# Designing a minibinder for a methyltransferase DNA binding domain

The target is the DNA binding domain of 6-O-methylguanine DNA methyltransferase, a DNA repair protein, from Micrococcaceae.

Target sequence: MRTEYVEAVLALARLIPPGRVLAYGDLAELLGVGGPRQIGAVMSRYGSSVPWWRVLRASGQPPRCHEGRAREHYLAEDTPLHRGGEDAAECRVRMAAARWQPDDAAWDRIARLARQAAGTADVGSAPAVRGDEGNVSAP

Starting binder, 88 residues: MKNKKLSKEELRKKFDKLDKESEESEEMDEVLGDYINKLQIRAYKKGKKEGLYSEELEKAKEAVKFFKESKKNGKSLEEIKKEFKKLQ

In silico complex, binder last:
């Protein structure tokens, strides 16, 4: 999986505010490349340093194997939850209420991340953005 | 003949109403809410490129109406999902 794609997915996850969420398919739709499985793979492998609980299943179910930890985060952030989620395994986010609606500034950042995920760089940004200068100086 | 473009704020407000209506559809929230959100994302992307918001909004309105009427008519969730999938 390309580094630019992984970094775009993680950066997008970081943009999601407390108390808001996106489904895996939402990230894929926003980036315009890949699918929910590829988003899930990035989150599973590289997602520990981002607010991973804010990226979940379209059903509102938390990421597998982390339901209890996710529930703690949702409660701390006042994320809207369905009734009867006392058991962590039955915890479900109310997606209609919790789904993030990006503002204009966020949309502009998302558009840039989508270009990064596709592997298309803006004119004049290729050398400075890719870290090619770092490769010249680093082994 | 004139198709009115919606401002971003107007479009957001209309989609927010539809999202709240999908909430009333309990077990529908997964299917209907996800569909509405995908349409909202597409409408926003088109608006930045082409300035056309209304097609996706109308699809979302039709979906909400379909789910509400089907539930009111006593259809099971499985029946509604199956019929909705055929209309896609």

The target's site includes helical residues such as Asp26, Glu29, Leu30, Ala96, Ala97, Asp104, Trp107 and Asp108, along with loop residues such as Ala58, His82, Arg94, Arg99 and Gln101.

All structures here are modelled, and every effect on binding is predicted from them rather than measured. Each trial alters the running best, initially the starting binder, which has no reliable placement on the target.

## Trial 1: E23Y

Binder Glu23, in helix 1, has no assignable contacts in the starting design. Does E23Y sacrifice predicted binding strength?

Result: Yes, predicted strength is sacrificed, and Glu23 stays. The tyrosine variant cannot be placed reliably either, so contacts offer no explanation.

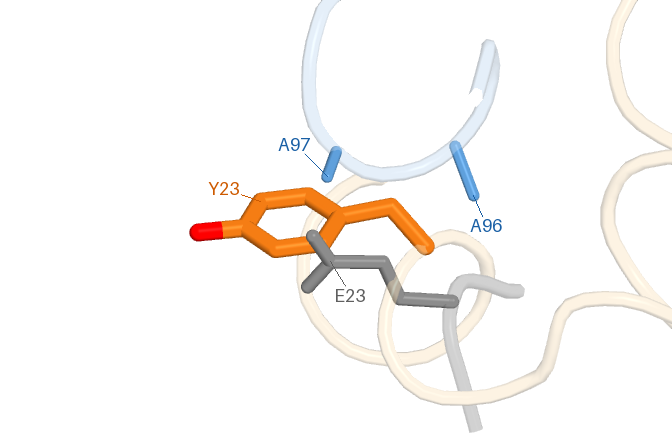
E23Y near target Ala96 and Ala97, with the old binder laid onto the new pose, the old side chain gray, the new one orange and target residues blue. Here and below, any dashes link polar atoms that lie close in one sampled model; a bond that most other predictions lack is treated as absent in the text.

## Trial 2: K45Q

Binder Lys45, in helix 2, likewise has no defined partner. Does the K45Q variant, with one positive charge fewer, lose predicted affinity for the target?

Result: Yes, predicted affinity is lost, and Lys45 stays. The placement remains uncertain, though losing a positive charge may be unhelpful against a site rich in acidic residues.

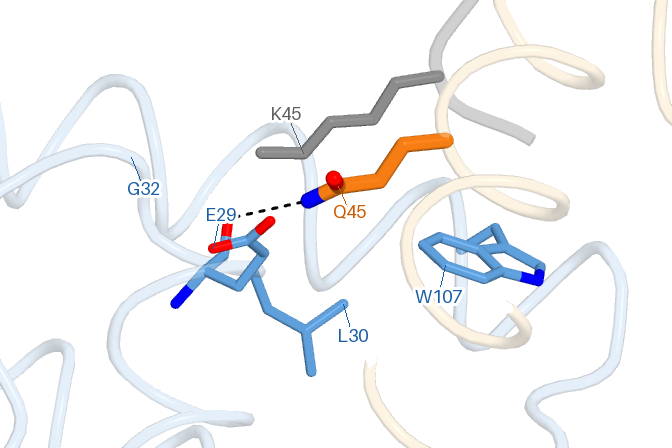
K45Q with target Glu29, Leu30, Gly32 and Trp107.

## Trial 3: Q40R

Binder Gln40 is a neutral residue in helix 2, with no established contacts. What happens to binding of the target when the binder carries Q40R?

Result: Binding is predicted to improve, and this variant becomes the running best. The binder now takes a well-defined position, with Arg40 resting against target Gln101. The longer side chain may help anchor helix 2 to that loop.

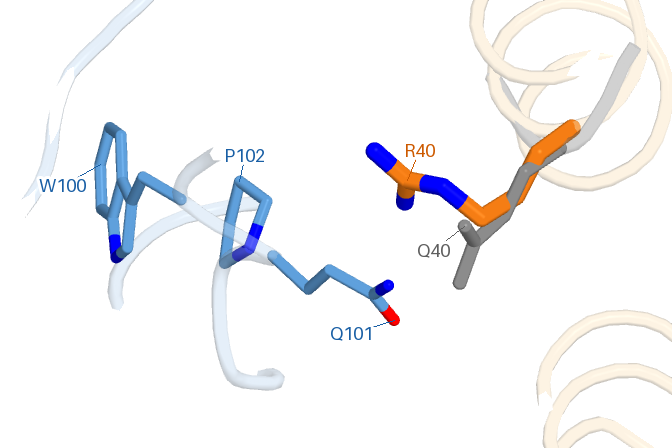
Q40R with target Trp100, Gln101 and Pro102.

## Trial 4: D29E and R42F

In helix 2, binder Asp29 lies against target Ala96, while binder Arg42 contacts target Glu29 and forms a salt bridge with it. Do D29E and R42F do anything to binding at all?

Result: Yes, they are predicted to weaken it, and both are discarded. The binder loses its clear placement. Phenylalanine cannot form the salt bridge, a plausible cause, but the longer acid at position 29 may also contribute.

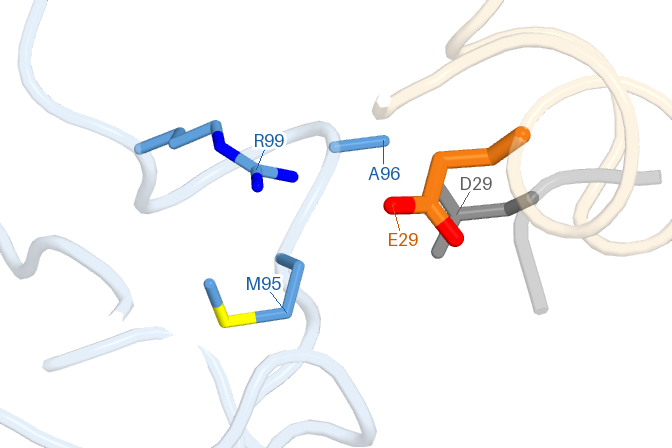
D29E with target Met95, Ala96 and Arg99.

## Trial 5: K8R

Binder Lys8, in helix 1, forms a salt bridge with target Asp104. Does K8R sacrifice predicted binding strength?

Result: No, predicted strength is roughly preserved, and the running best keeps Lys8. Arg8 leans on target Trp107 instead, suggesting an exchange of contacts of similar value.

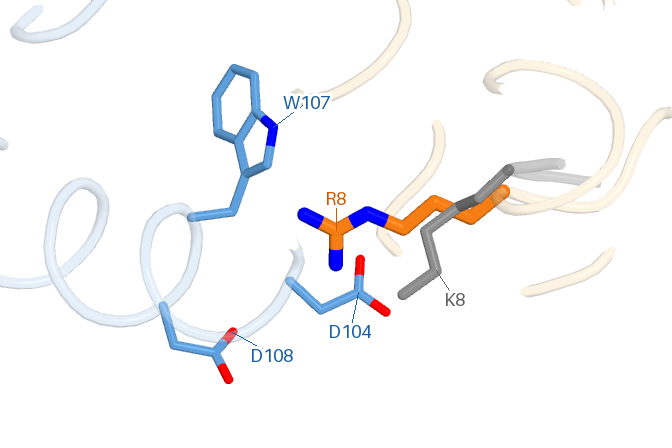
K8R with target Asp104, Trp107 and Asp108.

## Trial 6: N37G and I41P

In helix 2, binder Asn37 hydrogen-bonds to target Asp26 and touches target Arg99. Binder Ile41 nestles against target Glu29, Leu30 and Trp107. Does the variant with N37G and I41P lose predicted affinity?

Result: Yes, a great deal of predicted affinity is lost, and neither change is kept. No dependable binding position remains. Glycine removes a hydrogen-bonding side chain, and both glycine and proline tend to destabilize helices, so either change could be responsible.

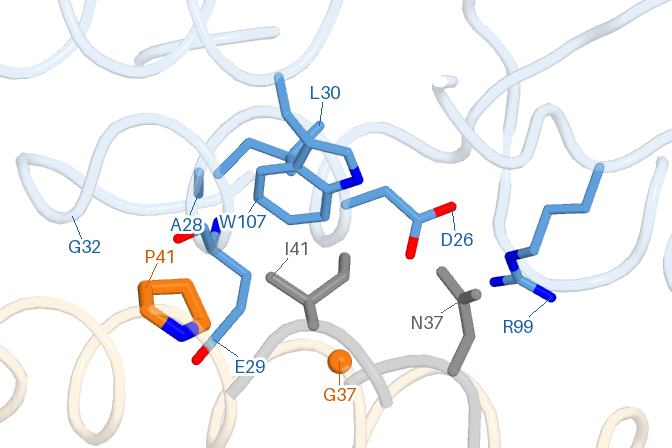
N37G and I41P laid onto the earlier design's pose, near target residues including Asp26, Glu29, Leu30, Arg99 and Trp107.

## Trial 7: D19Q and S22L

In helix 1, binder Asp19 only grazes target Gln101, and binder Ser22 has no consistent target partner. What happens to binding when the binder carries D19Q and S22L?

Result: Binding is predicted to improve greatly, and both changes enter the running best. Gln19 hydrogen-bonds to the backbone of target Ala96, a residue that Leu22 just brushes. The new bond, the removal of a negative charge and leucine's preference for helices could all help, but this trial cannot divide the credit.

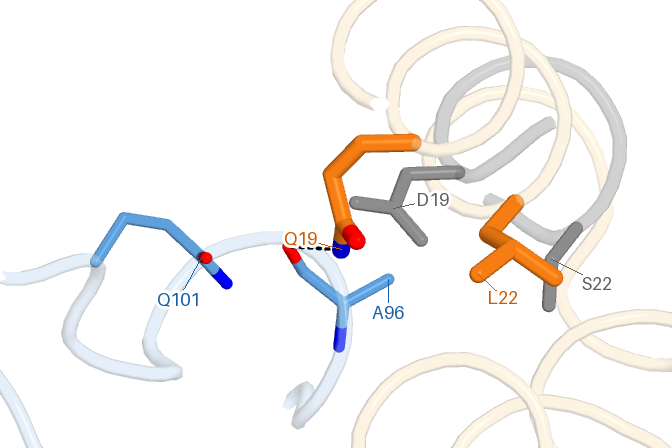
D19Q and S22L with target Ala96 and Gln101.

## Trial 8: R40Q and I41L

In helix 2, binder Arg40 now both touches and hydrogen-bonds to target Gln101, while binder Ile41 sits against target Glu29, Leu30 and Trp107. Do R40Q and I41L do anything to binding at all?

Result: Yes, they sharply weaken predicted binding, and both are dropped. The binder's position becomes uncertain again. Undoing the change from trial 3 is a likely cause, although leucine's different branching may also spoil the fit.

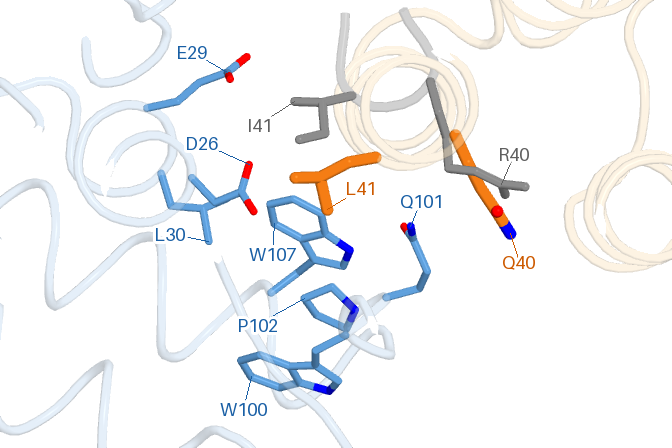
R40Q and I41L with target residues including Glu29, Leu30, Gln101 and Trp107.

## Trial 9: E23V

Binder Glu23, in helix 1, now makes a backbone hydrogen bond to target Arg94 and lies against target Ala96 and Ala97. Does E23V sacrifice predicted binding strength?

Result: No, predicted strength is about the same, and Glu23 stays. Val23 keeps the backbone bond and the Ala96 contact, so the glutamate side chain seems dispensable. Tyrosine fared worse in trial 1, perhaps through its bulk, though that was in a different background.

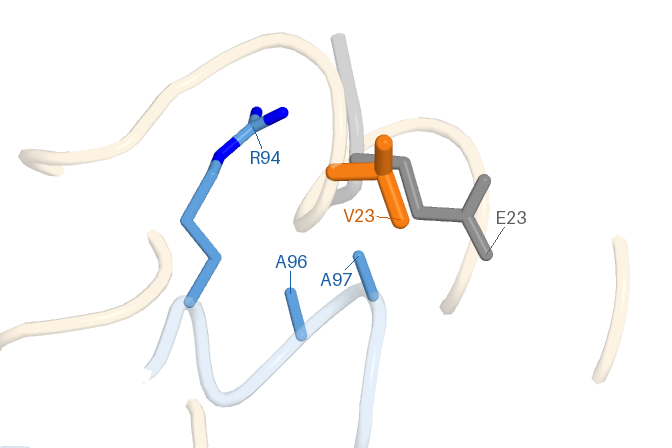
E23V with target Arg94, Ala96 and Ala97.

## Trial 10: L52F

Binder Leu52 sits in a loop and makes no lasting contact with the target. Does the L52F variant lose predicted affinity?

Result: No, it gains predicted affinity and becomes the running best. Phe52 has no regular target partner either, so contacts do not explain the gain. The larger ring might steady the binder's own fold.

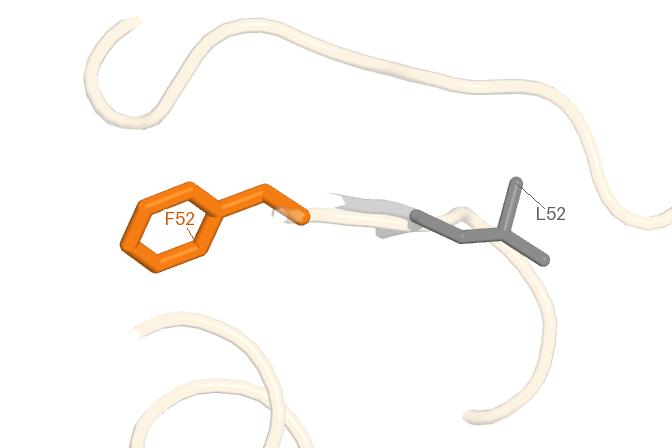
L52F, with no target residue close enough to be drawn.

## Trial 11: L22V

Binder Leu22, in helix 1, makes only glancing contact with target Ala96. What happens to binding when the binder carries L22V?

Result: Binding is expected to deteriorate greatly, so Leu22 stays. Val22 has no consistent target contact. Binder Gln19 loses its bond to target Ala96, and binder Glu23 lets go of target Arg94 and Ala97. New contacts from binder Glu30 to target Ala58 and Ser59, and from binder Lys45 to target Leu30, do not compensate. Valine, like the original serine, favors helices less than leucine does, which may unsettle this end of helix 1.

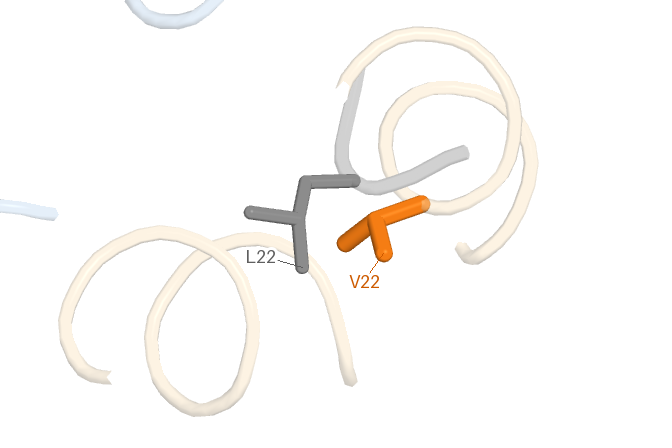
L22V, with the old binder laid onto the new pose and no target residue near enough to show.

## Trial 12: D34N

Binder Asp34, in helix 2, touches target Ala58 and forms a salt bridge with target Arg99, but lies near the negative charge of target Asp26. Does D34N do anything to binding at all?

Result: Not really, it is predicted to be about neutral, and Asp34 stays. Asn34 hydrogen-bonds to target Arg99. Relief from repulsion may offset the lost salt bridge.

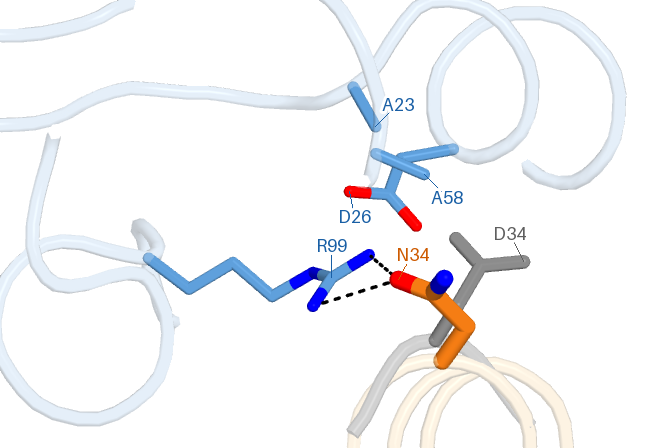
D34N with target Ala23, Asp26, Ala58 and Arg99.

## Trial 13: R40F

Binder Arg40, in helix 2, rests on target Gln101 and hydrogen-bonds to it. Does R40F sacrifice predicted binding strength?

Result: Yes, predicted strength is sacrificed, and Arg40 stays. Phe40 merely skims target Gln101 and Trp107. Binder Arg12 gains a hydrogen bond to the backbone of target Pro102, and binder Tyr44 to target Asp104, but binder Gln19 loses its bond to target Ala96. Since glutamine also fares worse here, the position probably favors arginine's combination of reach, charge and hydrogen bonding.

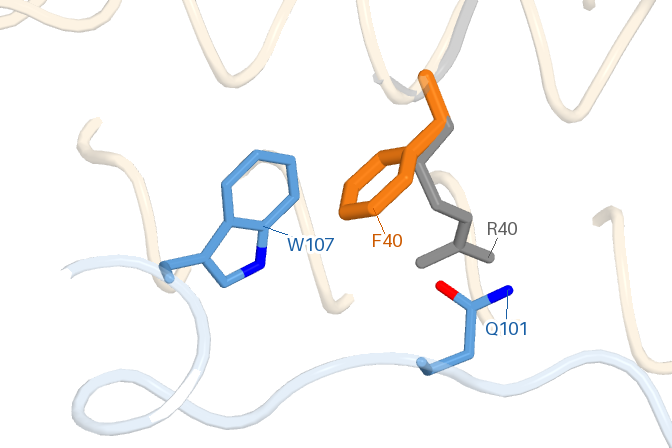
R40F with target Gln101 and Trp107.

## Trial 14: D29K and Y44W

In helix 2, binder Asp29 touches target Ala96 and hydrogen-bonds to its backbone, while binder Tyr44 lies against target Trp107. Does the variant with D29K and Y44W lose predicted affinity?

Result: Yes, predicted affinity falls steeply, and neither change is kept. The binder can no longer be placed with confidence. The charge reversal, the larger ring or both could be disrupting the fit.

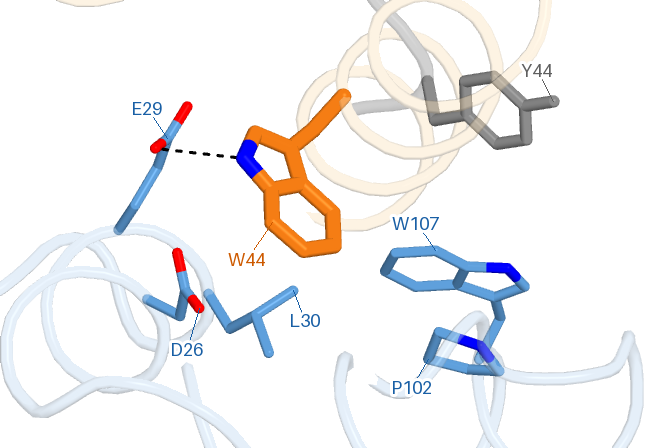
Y44W with target Asp26, Glu29, Leu30, Pro102 and Trp107.

## Trial 15: K38E

Binder Lys38, in helix 2, lies alongside target Glu29. What happens to binding when the binder carries K38E?

Result: Binding is predicted to deteriorate severely, and Lys38 stays. Glu38 puts a negative charge beside target Glu29. Binder Arg42 stops resting against that same residue, and binder Asn37 loses a hydrogen bond to target Gln101. Repulsion probably disturbs this stretch of the interface.

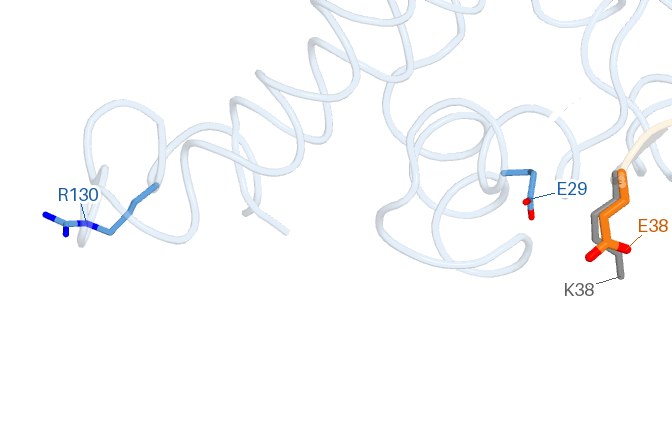
K38E with target Glu29 and Arg130.

## Trial 16: E26N and K45R

In helix 2, binder Glu26 touches and hydrogen-bonds to target His82. Binder Lys45 lies across target Trp107 and hydrogen-bonds to the backbone of target Glu29 and Leu30. Do E26N and K45R do anything to binding at all?

Result: Yes, they greatly weaken predicted binding, and both are discarded. Asn26 finds no stable partner, while Arg45 keeps the Trp107 contact without the backbone bonds. Binder Glu30 gains contact with target Ser59, but binder Glu23 parts from target Arg94 and Ala97, and binder Asp29 loses its bond to target Ala96. Asparagine may be too short, or arginine's broad tip poorly matched to the backbone; the effects cannot be separated.

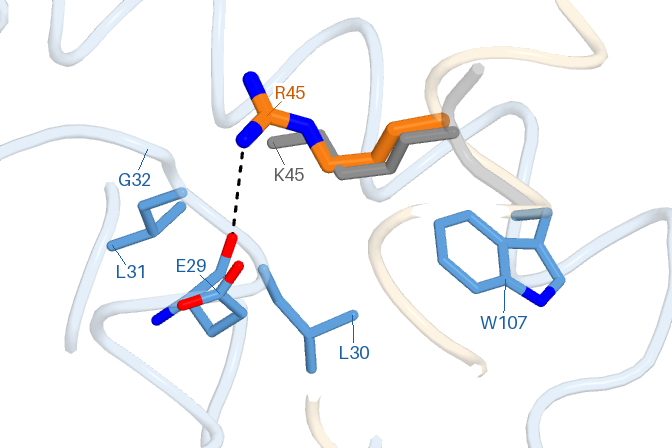
K45R with target Glu29, Leu30, Leu31, Gly32 and Trp107.

## Trial 17: G33Q

Binder Gly33, in helix 2, makes faint contact with target Arg99. Does G33Q sacrifice predicted binding strength?

Result: Yes, much predicted strength is sacrificed, and Gly33 stays. Gln33 presses against target Ala96, while binder Gln19 and Glu23 lose their hydrogen bonds to target Ala96 and Arg94, and binder Glu26 no longer rests on target His82. The added side chain probably acts as a wedge between closely fitting surfaces.

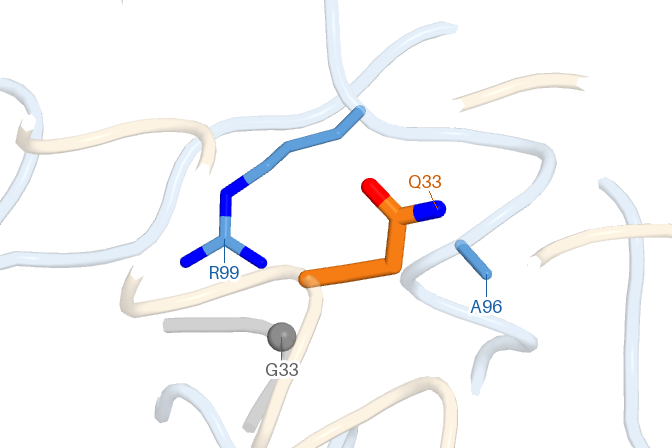
G33Q with target Ala96 and Arg99.

## The best design

The best design overall comes from trial 10 and carries D19Q, S22L, Q40R and L52F. It is predicted to bind far better than the starting binder, with a confidently modelled interface.

Final sequence: MKNKKLSKEELRKKFDKLQKELEESEEMDEVLGDYINKLRIRAYKKGKKEGFYSEELEKAKEAVKFFKESKKNGKSLEEIKKEFKKLQ

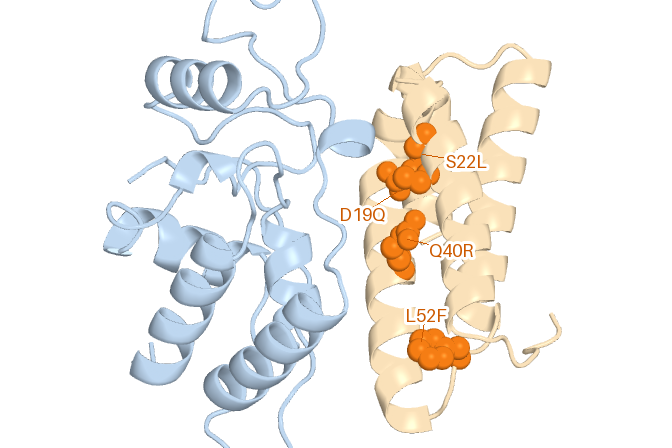
The whole final complex, with the target pale blue, the binder pale orange and the side chains that differ from the start as orange spheres.

## What this target wants from a binder

The predictions favor an interface carried mainly by binder helix 2. Arginine at position 40 suits target Gln101 better than glutamine or phenylalanine does. Positive side chains at binder positions 38 and 42 complement target Glu29, and glycine at 33 appears to allow a close approach. Lysine at 45 reaches the backbone of target Glu29 and Leu30.

Binder Ile41 and Tyr44 supply nonpolar surface for target Leu30 and Trp107, while binder Glu26, Asp29 and Asn37 supply hydrogen bonds. Like Arg42, these were changed only in pairs, so their individual importance is uncertain. Binder Lys48 forms a salt bridge with target Asp108 but was never varied.

In binder helix 1, the predictions favor glutamine at 19 together with leucine at 22, near target Ala96. Phenylalanine is preferred at loop position 52, for reasons the interface does not reveal. Binder positions 8, 23 and 34 tolerate arginine, valine and asparagine, respectively.

The predictions argue against a negative charge at binder position 38, added bulk at 33 and valine at 22, and probably against introducing helix-breaking residues at 37 and 41. They also favor judging each change across the whole interface, since a new local contact can come with losses elsewhere.